Shaping a minibinder against a PEP-utilising enzyme mobile domain

The target is a protein from Mycobacteriales that contains a PEP-utilising enzyme mobile domain, and the sequence here may cover just one domain. The binding site spans several helices and neighbouring loops, mixing hydrophobic and polar side chains.

The target sequence: MTETWTPAGTGAFVSGTEPVEGTVVEIKTTEDVLPLFDDCPSDLIVLLHTSGGTILSPLFSDIKGVISTVGGKGSHVAILSREFGIPCVMGAELSDEALNGRHVRIETDGSVRVAG

The starting 78-residue binder: QYNLYEILKKFLNEKELKEFKKMFKEALKTDPEDAYEVAEIIMMFYEMKDDKKLKKYIKVALEQFEIIFKYEEKRLNQ

The two are predicted to dock like this:
């Protein structure tokens, strides 16, 4: 199987020690998190547009990675990600490509790539 | 319309509620949107009548606020 990776964005890599791959679930509203409490994907990467992330509390030990389009290393979600050893990109500037449901890779330089 | 603390009184004793109020007040100072989202989830579980998930979520959210505040205390004490 040939892997094809397209650049999808870049931000500040504020947590983690190695790259991670997973399936993106985008949280646009608080309600979007509720299904994850019942059925958390084993390869979950959460895409947030806020800096908090405490909303994810029951899932945090199971999340493979976090991408937020705002905030930085002092944000609540970045603090939590470091505590749990989860790769985390903050302040991400993402391409126009819709990432929800897509397979992505977070690199330790803060780049995010999506699989074709 | 219930407010957050009236809901929490049904699940927390007075000591636990006092600790939650303290932590929630601190969360409002550092990231009010994070605090509001946590409150919103608590209210959603309450309206769904899912007491088991609500109790679990309150406990885990408190633990995560404690992690955040320990980090912030270290930063302030530098």
């Amino acid at each position: 199987m040939t892997e094809t990776w397209t650049p999808a964005g870049t931000g500040a890599f504020v947590s983690g020690t190695e790259p991670v791959e997973g399936t993106v679930v985008e949280i646009k509203t608080t309600e979007d998190v509720l299904p994850l409490f019942d059925d958390c994907p084993s390869d979950l990467i959460v895409l947030l547009h806020t800096s908090g992330g405490t909303i994810l509390s029951p899932l945090f030990s199971d999340i493979k990675g976090v991408i937020s389009t705002v905030g930085g290393k002092g944000s609540h979600v970045a603090i939590l990600s470091r505590e749990f050893g989860i790769p985390c990109v903050m302040g991400a500037e993402l391409s126009d490509e819709a990432l929800n449901g897509r397979h992505v890779r977070i690199e330790t330089d803060g780049s995010v790539r999506v699989a074709g | 319309q219930y407010n957050l603390y009236e809901i929490l009184k049904k699940f927390l004793n007075e000591k636990e509620l006092k600790e939650f109020k303290k932590m929630f007040k601190e969360a409002l100072k550092t990231d009010p949107e994070d605090a509001y989202e946590v409150a919103e989830i608590i209210m959603m579980f309450y309206e769904m009548k899912d007491d088991k998930k609500l109790k679990k979520y309150i406990k885990v959210a408190l633990e995560q606020f404690e992690i955040i505040f320990k980090y912030e205390e270290k930063r302030l004490n530098q």

The binder meets the target mainly through its third and fourth helices. Every structure and effect here comes from comparing computed predictions, not measurements. Each variant is built on the reference, the best design so far, and mutations always refer to the binder.

Is E37Q+E40D+F45L predicted to bind more weakly or more strongly than the starting design? More strongly, the prediction says. Binder Gln37 keeps its contact with target Ile55, Asp40 loses a hydrogen bond to target Thr30, and Leu45 only grazes target Leu34 and Phe37, where phenylalanine packed. The gain may lie elsewhere: binder Asp34 adds a hydrogen bond to the target's Gly53 backbone, and binder Val38 reaches target Ile55. All three mutations carry forward.

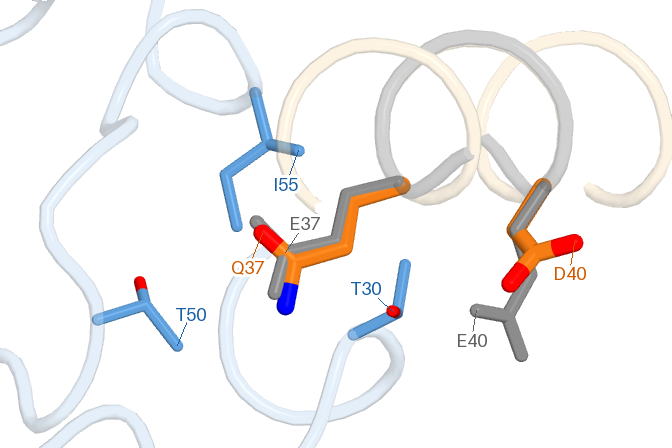
E37Q and E40D near target Thr30, Thr50 and Ile55, with old side chains gray, new ones orange and target residues blue. These views use one predicted model apiece and draw its polar contacts as dashes; the text goes by what most predictions agree on, which may be fewer bonds.

What's the verdict on D31W+V38Q+F65E+Y71M? Unfavorable: predicted binding is far weaker, with no reliable pose. In the reference, binder Asp31 hydrogen-bonds to target Ser51, Tyr71 does so to target Arg82, and Val38 and Phe65 flank target Thr54. Removing both bonds while making two hydrophobic contacts polar is plausibly too much.

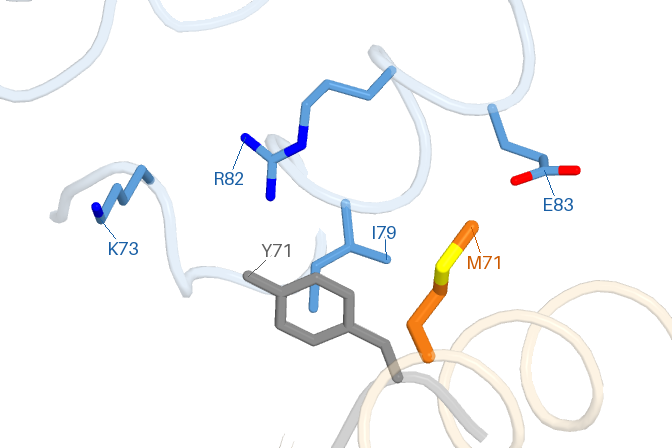
Y71M near target Ile79, Arg82 and Glu83.

Does D31Y+K53Q+I67T strengthen, weaken or preserve predicted binding? It weakens it greatly, by this estimate. Binder Tyr31 still touches target His76 but drops the bond to Ser51, and the smaller Thr67 loses target Phe84. Binder Gln53 gives up a salt bridge with target Asp38, which now has binder Asp50 nearby, a possible source of repulsion.

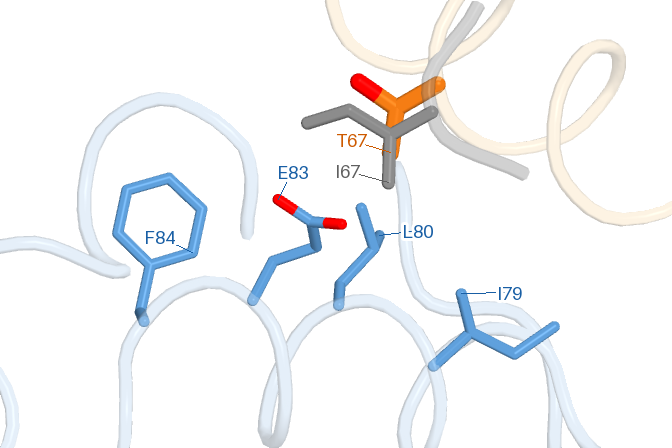
I67T near target Leu80, Glu83 and Phe84.

How is binding affected by E33D+D34Q+I41D+Q64R? Very negatively in the prediction, which finds no convincing placement. Binder Asp34 had been hydrogen-bonding to target Gly53, Thr54 and His76, a network that a longer, neutral glutamine may not fit. I41D also puts a charge where isoleucine lay against the target's hydrophobic Leu34, Phe37 and Ile55.

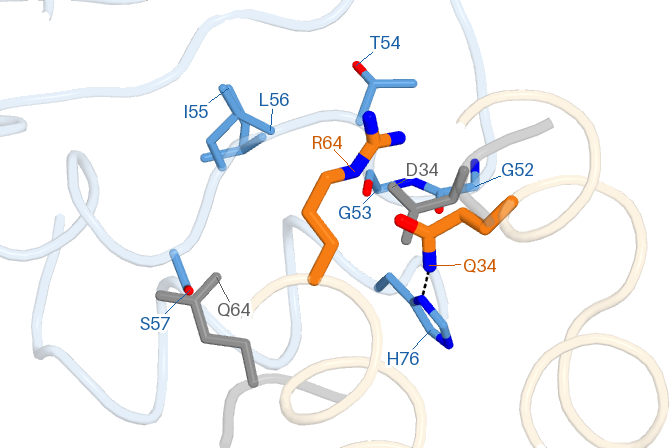
D34Q and Q64R near target Gly53, Thr54, Ser57 and His76.

Is V38S+L45Y+Y57S+Q64H good or bad news? Bad news: predicted binding drops sharply. Binder Tyr45 packs against target Leu34 and Phe37, and His64 adds target Phe60 and Phe84. But Ser38 loses target Ile55, and Ser57 makes no lasting contact where binder Tyr57 covered target Phe37, Ile55 and Pro58. Uncovering that hydrophobic patch probably outweighs the additions.

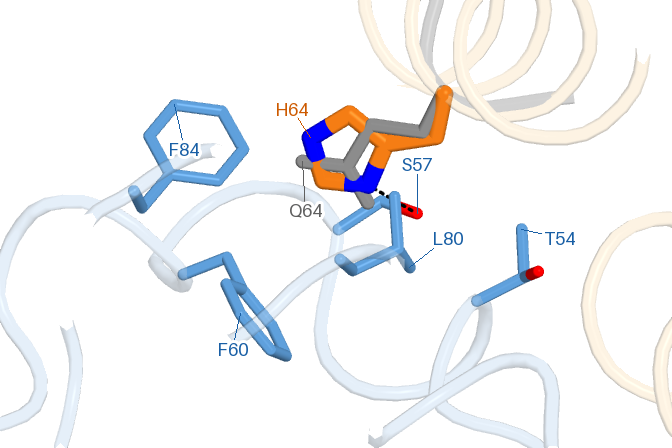
Q64H near target Ser57, Phe60, Leu80 and Phe84.

How does D40N+A61L+Q64L+I68R fare against the reference? Far worse, by prediction, and its pose is uncertain. Leucine cannot reproduce binder Gln64's hydrogen bonds to target Ser57. Arginine, meanwhile, brings length and charge to the spot where binder Ile68 packed against target His76, Ile79 and Leu80. Either could contribute.

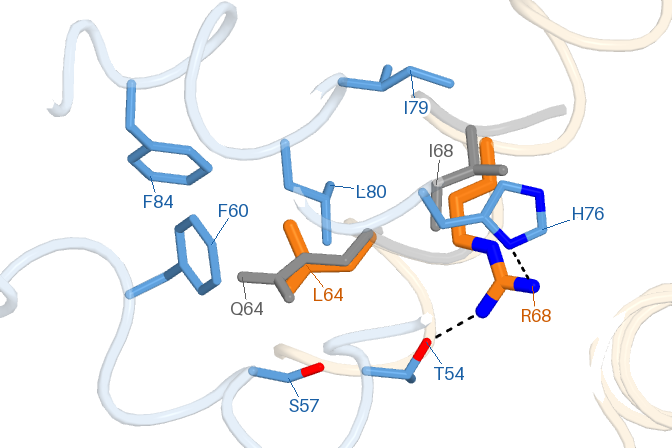
Q64L and I68R near target Ser57, His76, Ile79 and Leu80.

Is D34E+L45M+Y57D+Y71F expected to bind more weakly or more strongly? Much more weakly, the prediction suggests, as no dependable pose emerges. Glutamate keeps binder Asp34's charge but may overshoot its hydrogen-bond partners. Y57D trades the ring on the target's hydrophobic patch for a charge, and Y71F removes the hydroxyl available to target Arg82.

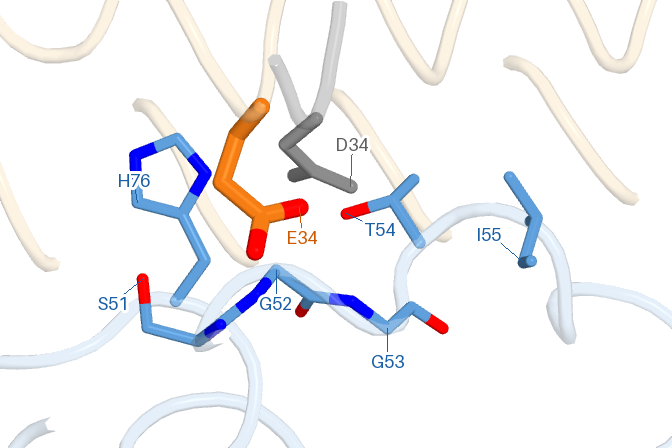
D34E near target Gly53, Thr54 and His76, with the variant laid onto the reference pose.

What's the verdict on I41V+K53T+Y57F+V60S? Favorable: stronger predicted binding. Binder Phe57 keeps target Phe37, Ile55 and Pro58 despite losing tyrosine's hydrogen bond to the Ile55 backbone, so the ring seems to be what counts. The smaller Val41 retains target Phe37 and Ile55, and Thr53 swaps the salt bridge for packing on Phe37.

Binder Ser60 adds a hydrogen bond to target Ser57, a polar partner for a polar residue, and Asp40 gains one to target Thr30. No mutation can be credited alone, and all four join the reference.

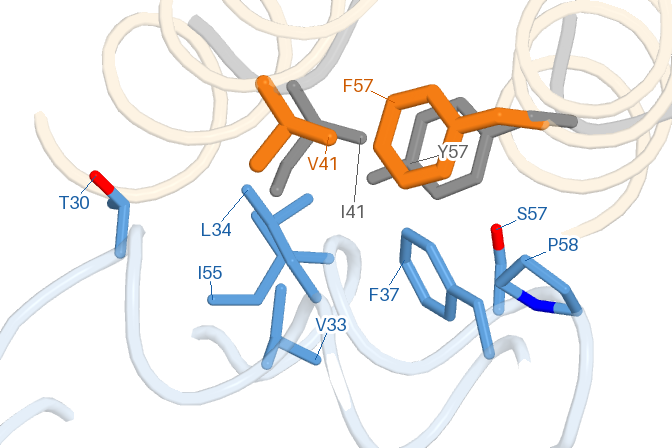
Y57F and I41V near target Leu34, Phe37, Ile55 and Pro58.

Does A61V+Q64N+F65P+I68V strengthen, weaken or preserve predicted binding? It weakens it severely, by this estimate, leaving no trustworthy pose. Binder Phe65 had rested on target Thr54, and proline there probably distorts the fourth helix. That could also disturb the hydrogen bond from binder Ala61's backbone to target Ser57.

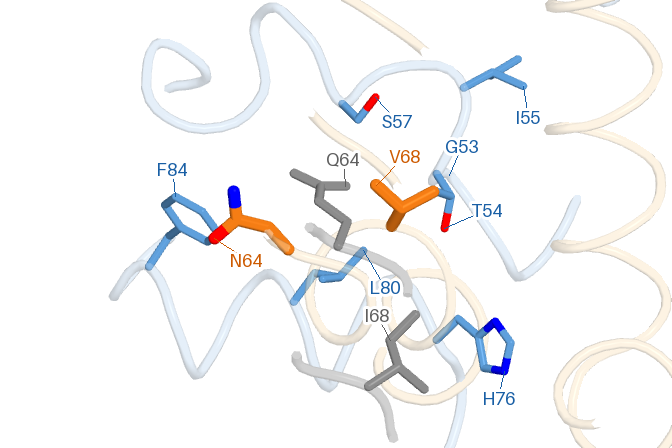
Q64N and I68V near target Ser57, His76 and Leu80, with the variant laid onto the reference pose.

How is binding affected by D31T+D34E+S60W+Y71F? The predicted effect is strongly negative, with no settled pose. All four original side chains made hydrogen bonds, to target Ser51, the Thr54 and His76 region, Ser57 and Arg82 respectively. Tryptophan may also be too bulky for the space binder Ser60 occupied.

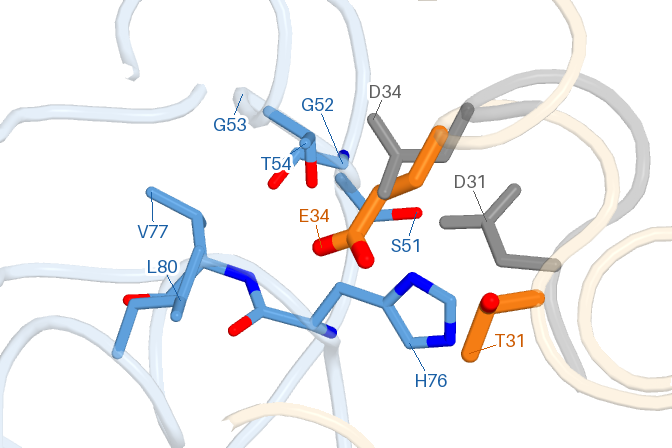
D34E and D31T near target Ser51, Thr54 and His76, with the variant laid onto the reference pose.

Is A27Y+I68V+Y71E good or bad news? Bad news: predicted binding falls. Binder Tyr27 reaches target Thr54 and His76, where alanine hardly touched, but binder Asp34 loses its packing on both and its bond to target Gly53, which suggests crowding. Val68 keeps isoleucine's partners, while Glu71 loses the hydrogen bond to target Arg82 despite its complementary charge.

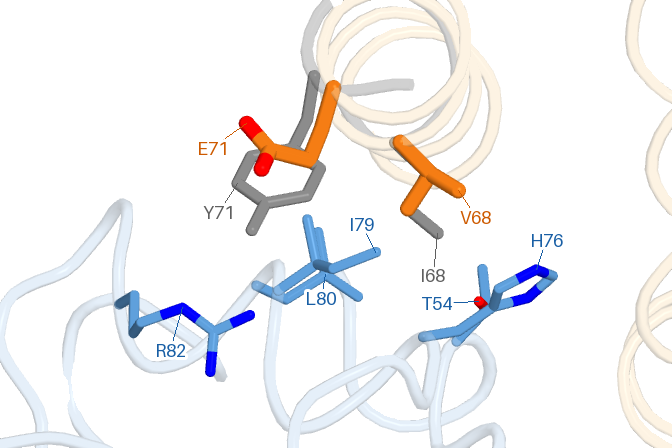
I68V and Y71E near target His76, Ile79, Leu80 and Arg82.

How does A27Q+Q37M+A61T+Q64Y fare? Far worse in the prediction, despite new contacts. Binder Gln27 hydrogen-bonds to target Thr54 and His76, Thr61 adds a bond to target Ser57, and Tyr64 reaches the target's Gly52 and Thr54 backbone. Yet binder Thr30 loses its bond to target His76, and Asp31 its packing there. The larger side chains may be displacing a better arrangement.

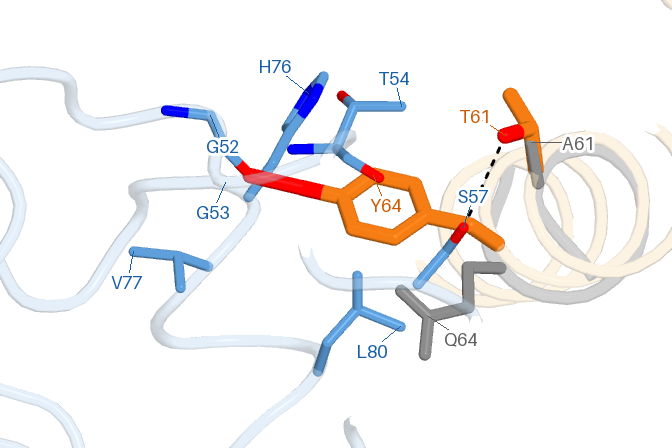
Q64Y and A61T near target Gly52, Thr54, Ser57 and Leu80.

Is D31E+D34S+L45A+I67E predicted to bind more weakly or more strongly? Far more weakly, the prediction suggests, and it offers no clear pose. Serine is probably too short to replace binder Asp34's network. Alanine trims the side chain that met target Leu34, and I67E places an acid where isoleucine touched target Leu80 and the similarly charged Glu83.

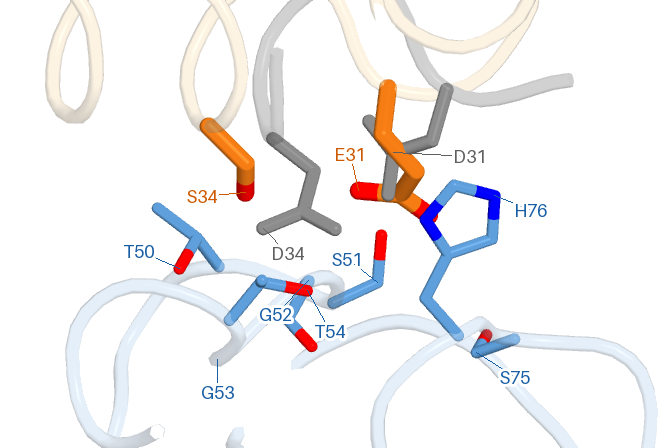
D34S and D31E near target Ser51, Thr54 and His76, with the variant laid onto the reference pose.

What's the verdict on Q37M+Q64A+F65M+I68V? Indifferent: no real change in predicted binding, so the reference stays. Binder Ala64 gives up target Ser57 and Phe60 but keeps Leu80, and Met65 only brushes target Thr54. Met37 adds target Ile55, and Val68 retains target His76, Ile79 and Leu80. The lost contacts appear dispensable or offset.

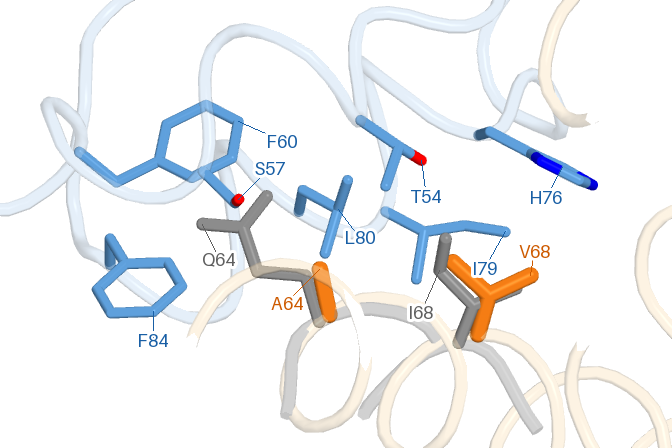
I68V and Q64A near target Ser57, Phe60, Ile79 and Leu80.

Does I42V+Q64A+I68V strengthen, weaken or preserve predicted binding? It preserves it, by this estimate, and the reference is unchanged. Binder position 42 makes no stable target contact before or after, and Ala64 and Val68 behave as in the previous variant. This pair seems to tolerate shrinking even without the two methionines.

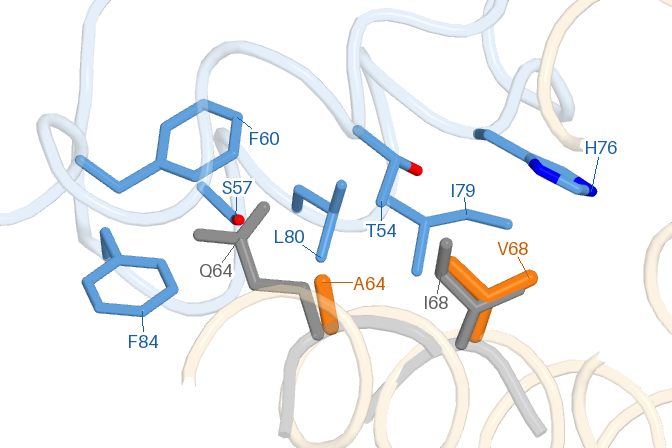
I68V and Q64A near target Phe60, His76, Ile79 and Leu80.

How is binding affected by T30Q+F57Y+S60E? Very negatively, according to the prediction. Binder Tyr57 restores the bond to the target's Ile55 backbone, but Glu60 loses target Ser57, and Gln30 keeps its bond to target His76 without the packing. Binder Asp31 and Asp34 lose their bonds to target Ser51 and Gly53. Earlier references carried Tyr57, so the longer residues at 30 and 60 are likelier causes.

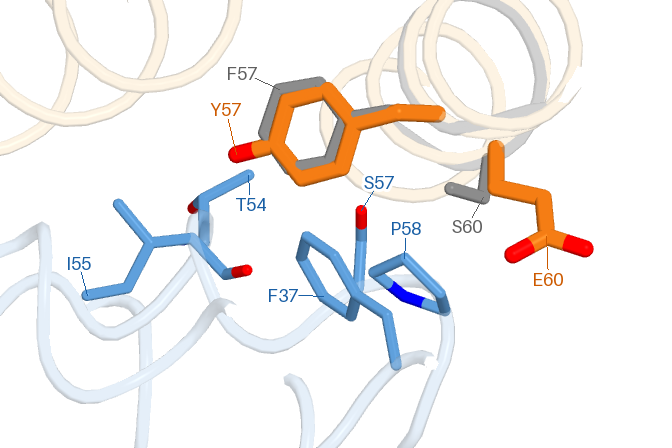
F57Y and S60E near target Phe37, Ile55, Ser57 and Pro58.

The best design overall combines E37Q+E40D+F45L with I41V+K53T+Y57F+V60S. It is predicted to bind far better than the starting design, with a confidently modelled interface.

Its sequence: QYNLYEILKKFLNEKELKEFKKMFKEALKTDPEDAYQVADVIMMLYEMKDDKTLKKFIKSALEQFEIIFKYEEKRLNQ

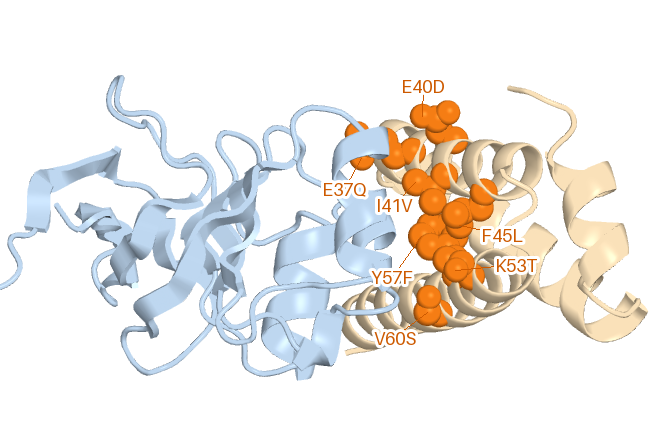
The final complex, with the target pale blue, the binder pale orange and side chains that differ from the start as orange spheres.

So what does this target want? The predictions favor short polar side chains around its Ser51 to Thr54 stretch and His76, supplied by binder Thr30, Asp31 and Asp34. Every variant replacing Asp34 loses its reliable pose, although each carries other mutations too.

On the target's Leu34, Phe37, Ile55 and Pro58 patch, they favor an aromatic ring at binder position 57, supported by hydrophobic Val41, Met44 and Leu45. Binder Ser60 suits target Ser57. Along target Ile79 and Leu80, they favor isoleucine at binder 67, isoleucine or valine at 68, and Tyr71 reaching target Arg82, while position 64 accepts glutamine or alanine.

The predictions argue against charges on the hydrophobic patches, proline in the fourth helix, and larger side chains at binder positions 27, 60, 61 and 64. Because mutations always come in groups, these preferences are inferences, but extra contacts do not appear to pay when they unsettle the network around target His76.